# Side-chain chemistry of a minibinder against a DNA ligase D phosphoesterase domain

A surface that mixes exposed hydrocarbon with charged groups sets a binder a double problem: it has to cover the nonpolar side chains without stranding the charges beside them. The site studied here, on a DNA ligase D 3'-phosphoesterase domain-containing protein from Actinomycetes, was of this kind, with methionine, isoleucine and leucine on its strands and lysine, arginine and aspartate close by. Every structure and effect reported below came from a computational model's assessment of the interface, not from measurement.

Target sequence: MALNEYRRKRRSGRSPEPRGRQRSRRSGKRRREPHFVVQHHAARTDHYDFRLEIDGVLVSWAIPKGPSTSPKDKRMARRTEDHPLEYETFEGVIPEGEYGAGGVIVWDRGTYTNDSDYDMAEGIERGHLSFSLHGEKLQGGYALTRIRRGKDEAWLLVKRKDEDADARRNPVRSRPESVLSGRTLDELS

Starting binder, 64 residues: MEARDWWIMSEYLDRFIREAEEKGLSDEEAIKYVARRGAEVAGKNEDLKEFAREVAEVVYRVLR

Predicted structure:
């Protein structure tokens, strides 16, 4: 099951992260646009987690520099374990000693539209996703393209050239706060 | 490849890609440049060297 790796890494029960024991079975899920979330994570290495709702889970990538609004930027994205849908709104401090220890905020979130001819699950298999984000900070077209399969699966996240592209903006720096709480990582205790 | 090594290499590769663009290198020259600079960072880690080469090739042959 897609969440086995997520749960395996969090077996201690000491993490405040949701367990993800129940899959969403709500009919509204099939009739609504899927969600995305970008979380800012102050782990051993500060990074951003980019997650897309696909087939009832959050398919996830770790992006050291975070997403960009410039089509010139090629942002490396390491595929990580799938997360439960409930994780979209997780903010808090993961205790030292636990997997992913450190503070987490929801930096951006919203819905997305699939811009490819094939569904998102097939895009994962093919190694290419094209989608449009409808976030509070990120808007417009993005693509994820796989570089490497296997144990250290890596992708590139690239902003597509469209009306929302802007090489002069750097939202990870200019808008560091949570879209849920308004707090920054530094403000978590 | 360990998660920490991946973080470090990805930061260097982003910088090397930008350097290649600033130098005005052709696509093939940029691949060689980024892969060489990545190999220097990787040291004896053969998997990390291969990762650097794979990134360079995707950037300049697939995405261009």
């Amino acid at each position: 099951m897609a969440l086995n790796e997520y749960r395996r890494k969090r077996r201690s029960g000491r993490s405040p992260e949701p367990r993800g024991r129940q899959r969403s079975r709500r009919s509204g899920k099939r009739r609504r646009e899927p969600h995305f979330v970008v979380q800012h994570h102050a782990a051993r290495t500060d990074h951003y987690d980019f997650r897309l709702e696909i087939d009832g889970v959050l398919v996830s990538w770790a992006i050291p520099k975070g997403p960009s609004t410039s089509p010139k930027d090629k942002r490396m994205a390491r595929r990580t374990e799938d997360h439960p849908l409930e994780y979209e709104t997780f903010e808090g401090v993961i205790p030292e000693g636990e997997y992913g220890a450190g503070g987490v905020i929801v930096w951006d979130r919203g819905t997305y539209t699939n811009d490819s001819d094939y569904d998102m699950a097939e895009g994962i298999e093919r190694g290419h996703l094209s989608f449009s984000l409808h976030g509070e900070k990120l808007q417009g077209g993005y693509a994820l393209t796989r570089i490497r399969r296997g144990k250290d699966e890596a992708w590139l996240l690239v902003k597509r050239k469209d009306e929302d592209a802007d090489a002069r903006r750097n939202p990870v720096r200019s808008r560091p706060e949570s879209v849920l709480s308004g707090r920054t990582l530094d403000e978590l205790s | 490849m360990e998660a920490r090594d991946w973080w470090i290499m990805s930061e260097y590769l982003d910088r090397f890609i930008r350097e290649a663009e600033e130098k005005g290198l052709s696509d093939e020259e940029a691949i060689k440049y980024v892969a060489r600079r990545g190999a220097e960072v990787a040291g004896k880690n053969e998997d990390l060297k291969e990762f650097a080469r794979e990134v360079a090739e995707v950037v300049y042959r697939v995405l261009r």

The binder met the site mainly through helix 1, which lay over target P64, K65 and M76, and helix 3, which ran along target T145, I147 and R148. In each round, a script made substitutions in the parent, the best design up to that point, and the variant was compared with it.

## Helix 1 and the acidic side of helix 3

Round 1 changed A to N at position 3, E to A at position 11 and R to I at position 18. Binder A3 had grazed target R78, while E11 lay against target K65 and R18 held a like charge near it. The variant was expected to be a weaker binder, and its placement on the target was uncertain. Losing the E11 contact may have outweighed any relief of repulsion, although the substitutions were not tested separately.

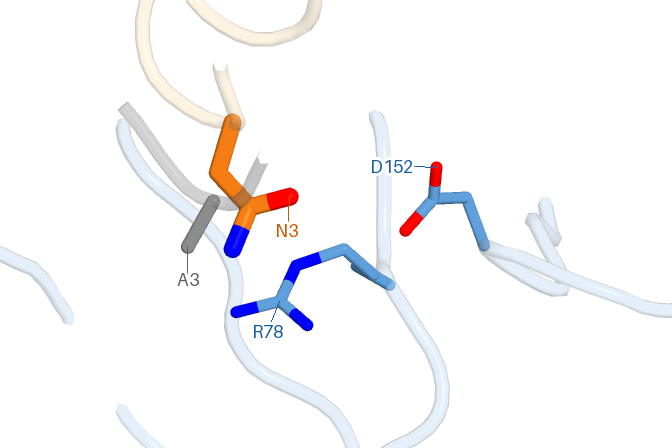
A to N at position 3 near target R78 and D152, with the old side chain gray, the new one orange and target residues blue. Throughout, dashed lines are the polar contacts of just the one model drawn; the text counts only contacts that most of the models share.

In round 2, S to A at position 10 altered a residue resting on target M76. This was predicted to destabilize the complex, and no reliable binding geometry emerged. Because alanine lacks only the hydroxyl of serine, that group probably contributed to the fit.

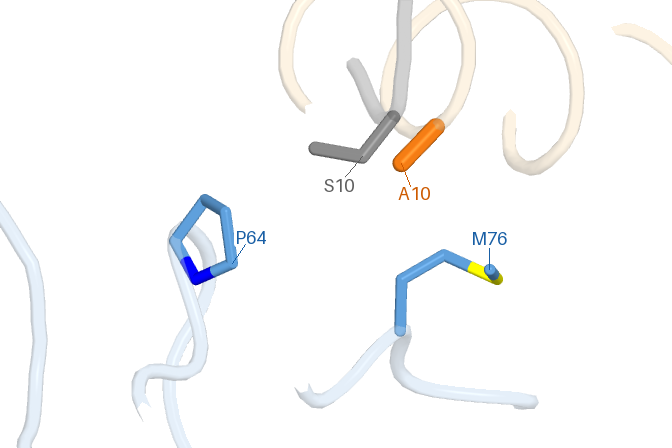
S to A at position 10, with target P64 and M76.

Round 3 combined E to D at position 2, E to N at position 50 and E to K at position 54. Binder E2 and E50 had lightly touched target R78 and R148, respectively, and E54 had formed a salt bridge with R148. The prediction was for a weaker binder, with no well-defined orientation. Replacing the arginine's acidic partner with a positive charge was the most plausible cause.

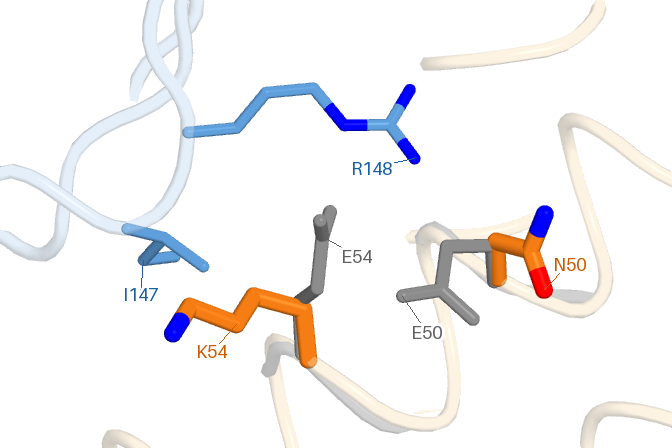
E to K at position 54 and E to N at position 50, overlaid on the parent's pose beside target I147 and R148.

Round 4 changed W to I at position 6, where the tryptophan had spread across target P64, M76, A77 and R78. The substitution was predicted to destabilize the complex, so the starting design remained the parent. The variant could not be placed with confidence, suggesting that this particular parent relied on the broad indole ring.

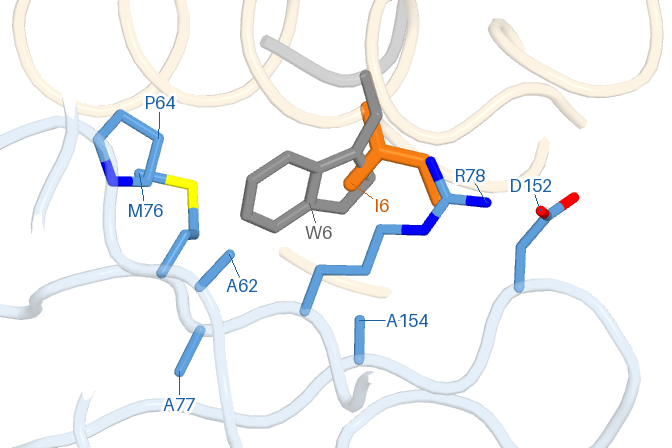
W to I at position 6, overlaid on the parent's pose among target P64, M76, A77 and R78.

Round 5 made E to K at position 50, at the fringe of target R148. The result was expected to be a stronger binder and became the parent. Binder K50 touched the arginine as marginally as the glutamate had, so the contacts did not explain the gain.

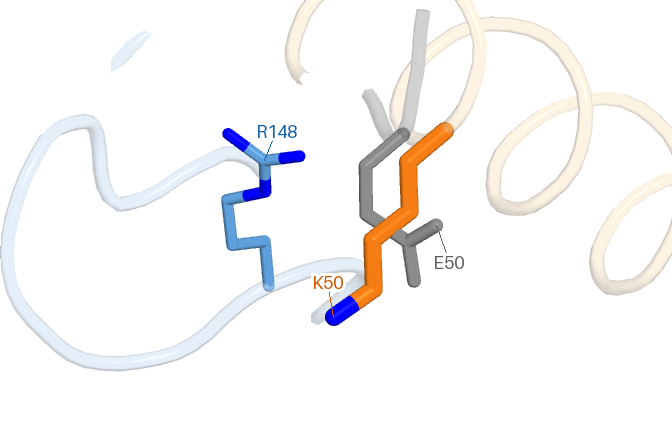
E to K at position 50, next to target R148.

## The surface around target M76

Round 6 brought together M to V at position 9, I to L at position 17 and V to T at position 62. Binder M9 and I17 had made no lasting target contact, and V62 had only skimmed target T145. The set was predicted to stabilize the complex and was carried forward. V9 now brushed target M76, while L17 and T62 behaved like their predecessors. Elsewhere, binder W6 exchanged target P64 and A77 for D152, S10 reached target K65, F51 gained target I147, and W7 left target H47. A subtle reseating of the helices may therefore have been responsible.

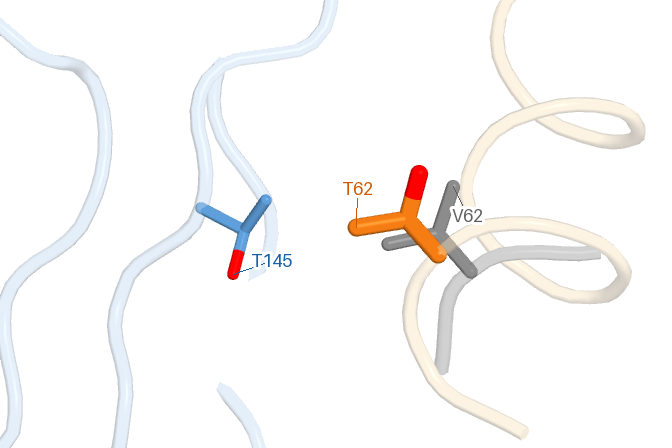
V to T at position 62, beside target T145.

Round 7 combined W to I at position 6, K to D at position 44 and A to W at position 52. In this parent W6 lay against target M76, R78, D152 and A154, whereas K44 and A52 had no regular partner on the target. The variant was expected to be a much stronger binder, and all three substitutions were kept. Binder I6 retained the tryptophan's contacts, and D44 and W52 stayed off the interface. Binder M1, A3 and L17 settled against target R148, R78 and K74, respectively. Binder D47 no longer lay near the like charge of target D152, although the M1 backbone hydrogen bond to D152 and the S10 contact with target K65 were lost.

Isoleucine at position 6 had been unfavorable in round 4, so its effect probably depended on its surroundings. W52 or D44 may have adjusted the binder's own fold, but no single substitution could be credited.

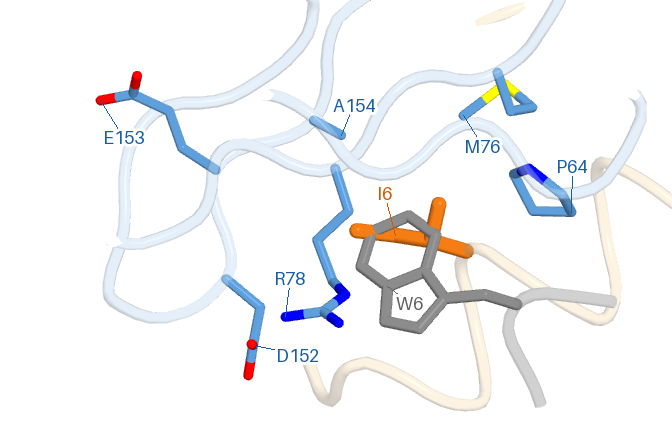
W to I at position 6, among target M76, R78, D152 and A154.

In round 8, F to Y at position 51 added a hydroxyl to a ring nestled among target M76, I147, R148 and A154. It was predicted to destabilize the complex. Binder Y51 kept the other contacts but lost I147, and M1 parted from target R148. The hydroxyl, which is costly to bury without a partner, probably displaced the ring.

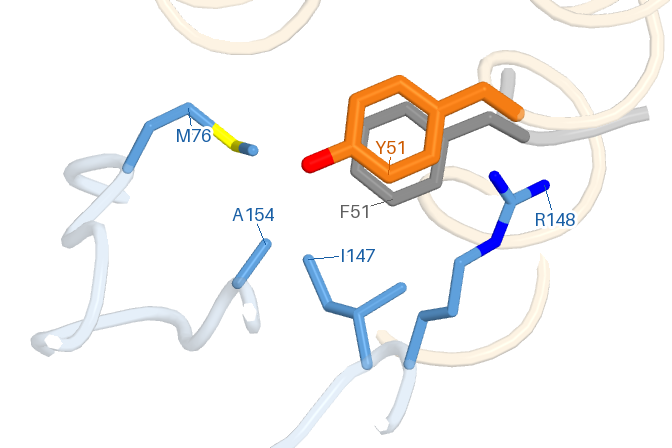
F to Y at position 51, with target M76, I147, R148 and A154.

Round 9 changed A to M at position 3, I to V at position 6 and L to A at position 13. Binder A3 had contacted target R78, I6 the patch of M76, R78, D152 and A154, and L13 both K74 and M76. A far weaker binder was predicted, without a dependable bound arrangement. Shortening the side chains over target M76 may have left a gap, or methionine may have crowded R78.

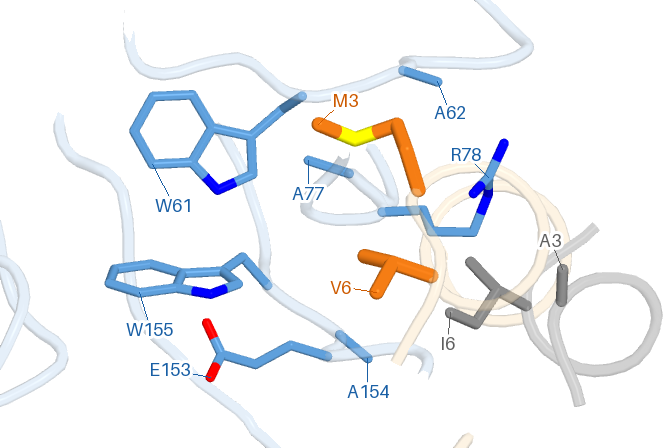
A to M at position 3 and I to V at position 6, overlaid on the parent's pose near target A77, R78 and A154.

## The charged loops

Round 10 made D to V at position 14, where the aspartate had formed a salt bridge with target K65 while lying near the like charge of target D73. This was predicted to destabilize the complex greatly. Binder V14 only grazed D73, and L63 shifted from target T145 to V158. The likely cost was the removal of a polar interaction with nothing to replace it, perhaps compounded by valine's poor fit to helices.

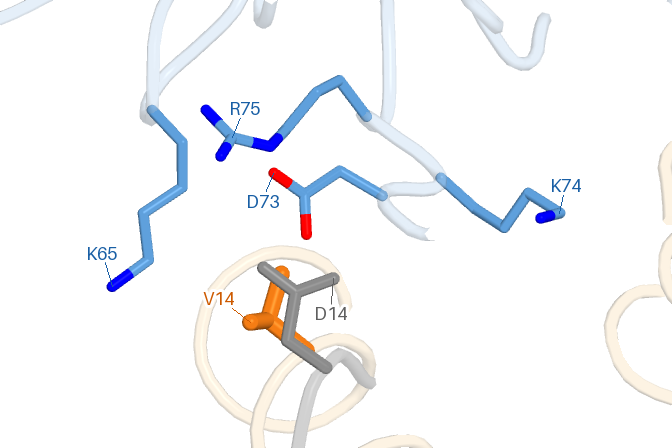
D to V at position 14, with target K65, D73 and K74.

In round 11, E to H at position 2 replaced a loop residue in glancing contact with target D152. Predicted stability was essentially unchanged, and the parent was retained. Histidine made the same faint contact, which suggested that this position contributed little.

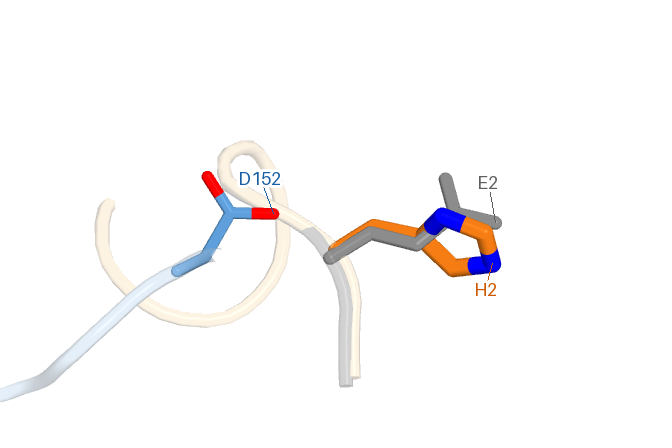
E to H at position 2, near target D152.

Round 12 tested L to V at position 17, which rested on target K74. The variant was expected to bind about as well as the parent and was not adopted. Binder V17 still reached K74, so the shorter side chain apparently sufficed. Binder D14 gained contact with target D73 and a hydrogen bond to the K74 backbone, M1 met target D152, and L63 lost target T145.

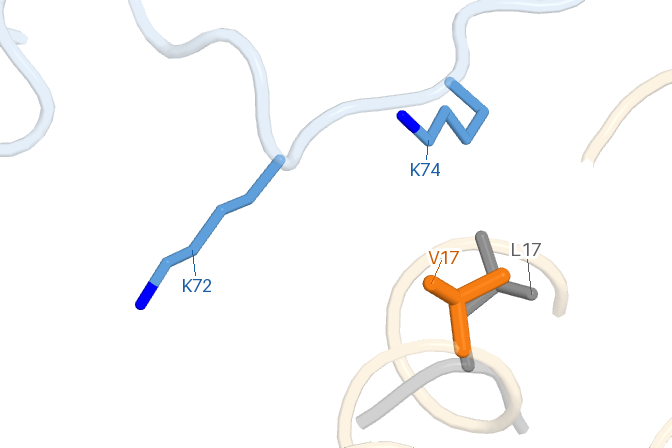
L to V at position 17, beside target K72 and K74.

Round 13 combined M to Y at position 1, D to W at position 14 and D to Q at position 47. Binder M1 had lain against target R148, while D14 and D47 had formed salt bridges with target K65 and R148, respectively. Together the substitutions were predicted to destabilize the complex severely, leaving the binder's position unresolved. Removing the acids from this basic rim was a likely cause, though the added aromatic bulk could also have interfered.

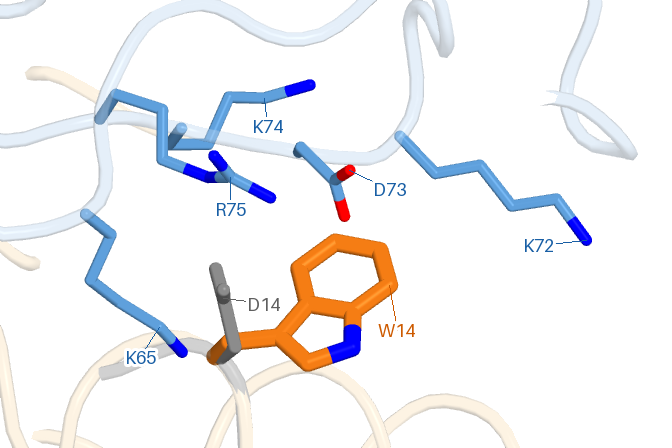
D to W at position 14, overlaid on the parent's pose near target K65, D73 and K74.

## Target I147 and the polar rim

Round 14 changed E to L at position 2, E to D at position 54 and V to E at position 55. Binder E2 had brushed target D152, E54 had paired with target R148, and V55 had covered target I147. The variant was expected to be a much weaker binder and had no trustworthy docked structure. A charge against I147 was probably unfavorable, and the shorter aspartate may have reached R148 less easily.

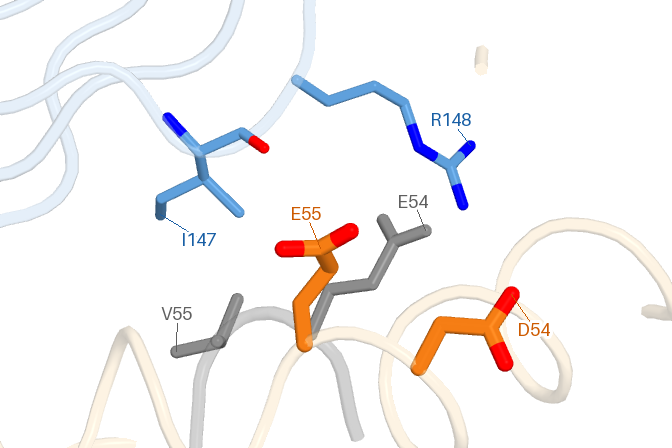
V to E at position 55 and E to D at position 54, overlaid on the parent's pose beside target I147 and R148.

In round 15, E to Q at position 2 neutralized the residue bordering target D152. Predicted binding was about the same, and the parent stayed. Glutamine, like histidine, scarcely met D152, again implying that charge mattered little here.

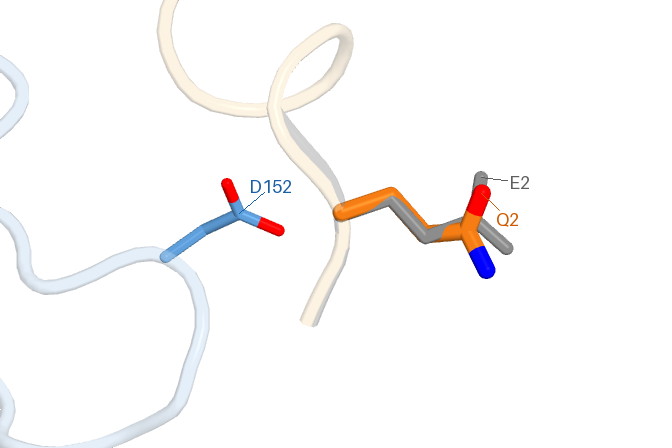
E to Q at position 2, near target D152.

Round 16 examined V to E at position 55 alone, replacing the valine that lay on target I147. A large destabilization of the complex was predicted, and the variant could not be reliably positioned. This substitution was thus enough to produce a loss like that of round 14, probably because a carboxylate pressed against isoleucine gives up water without gaining a partner.

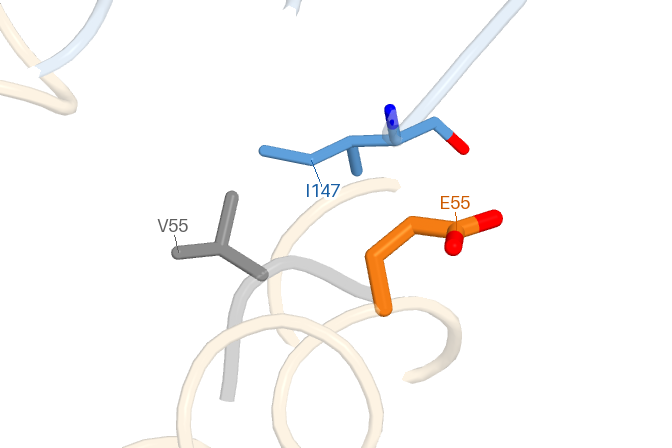
V to E at position 55, overlaid on the parent's pose against target I147.

Round 17 made D to Y at position 14, the salt-bridge partner of target K65. This design was expected to be a far weaker binder. Binder Y14 merely skimmed target D73, and its hydroxyl, at the end of a long, rigid ring, was presumably misplaced to stand in for the aspartate.

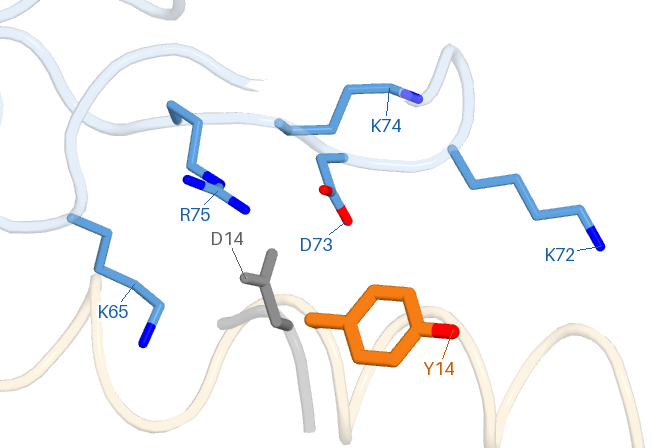
D to Y at position 14, with target K65, D73 and K74.

Round 18 combined D to N at position 14, L to I at position 17 and R to Y at position 53. Binder D14 had paired with target K65 near D73, L17 had leaned on target K74, and R53 had made no persistent contact. The predicted stability of the complex was little altered, and the parent was kept. N14 donated or accepted a hydrogen bond at the target K74 backbone, I17 preserved the K74 contact, and Y53 stayed off the interface. The hydrogen bond and relief from D73 repulsion may have offset the lost salt bridge, although asparagine was not tested alone.

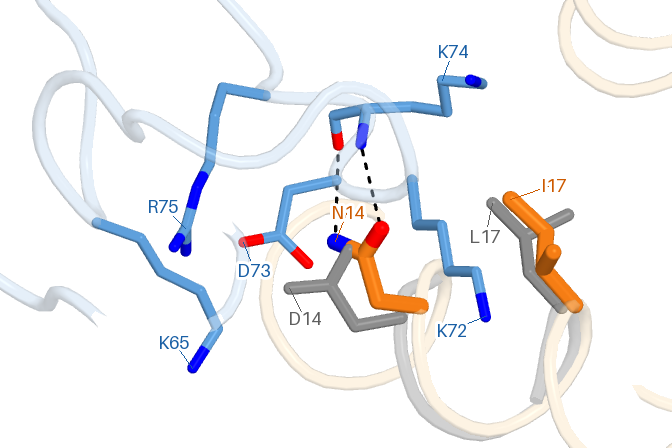
D to N at position 14 and L to I at position 17, with target K65, K72, D73 and K74.

## The interface as a whole

The best design was that of round 7, which had a confidently modelled interface and was expected to be a much stronger binder than the start. It carried W to I at position 6, M to V at position 9, I to L at position 17, K to D at position 44, E to K at position 50, A to W at position 52 and V to T at position 62.

Final binder: MEARDIWIVSEYLDRFLREAEEKGLSDEEAIKYVARRGAEVAGDNEDLKKFWREVAEVVYRTLR

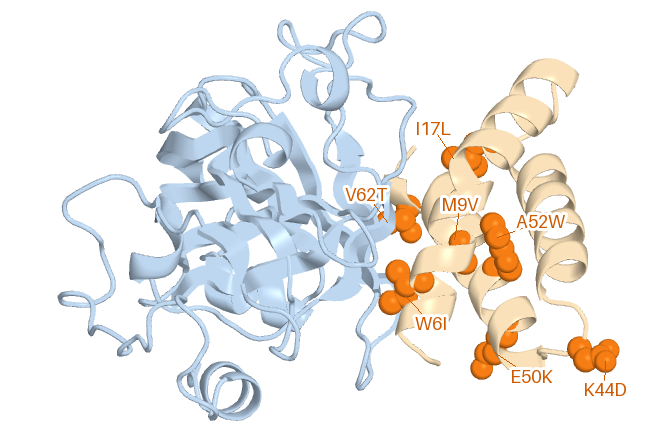
The final complex, with the target pale blue, the binder pale orange and side chains that differ from the start as orange spheres.

The predictions favored a largely nonpolar center, with binder I6, V9, L13 and F51 over target M76, and F51, V55 and V58 over target I147. Phenylalanine was preferred to tyrosine at position 51 and, in the starting design, serine to alanine at position 10. Isoleucine at position 6 was favored only in the company of other substitutions. Binder W7 extended the packing to target T45 and P64, and L17, V59 and L63 to target K74.

At the rim, the favored design set acids against the target's basic residues: binder D14 with K65, E21 with K72, and D47 and E54 with R148. Position 14 appeared to need a short polar side chain, whereas position 17 tolerated other aliphatic residues and position 2 other polar ones. The predictions argued against valine or an aromatic ring at position 14 and glutamate at position 55. Less directly, since the evidence came from combined substitutions, they also argued against shortening I6 and L13 or removing the acidic partners of target R148.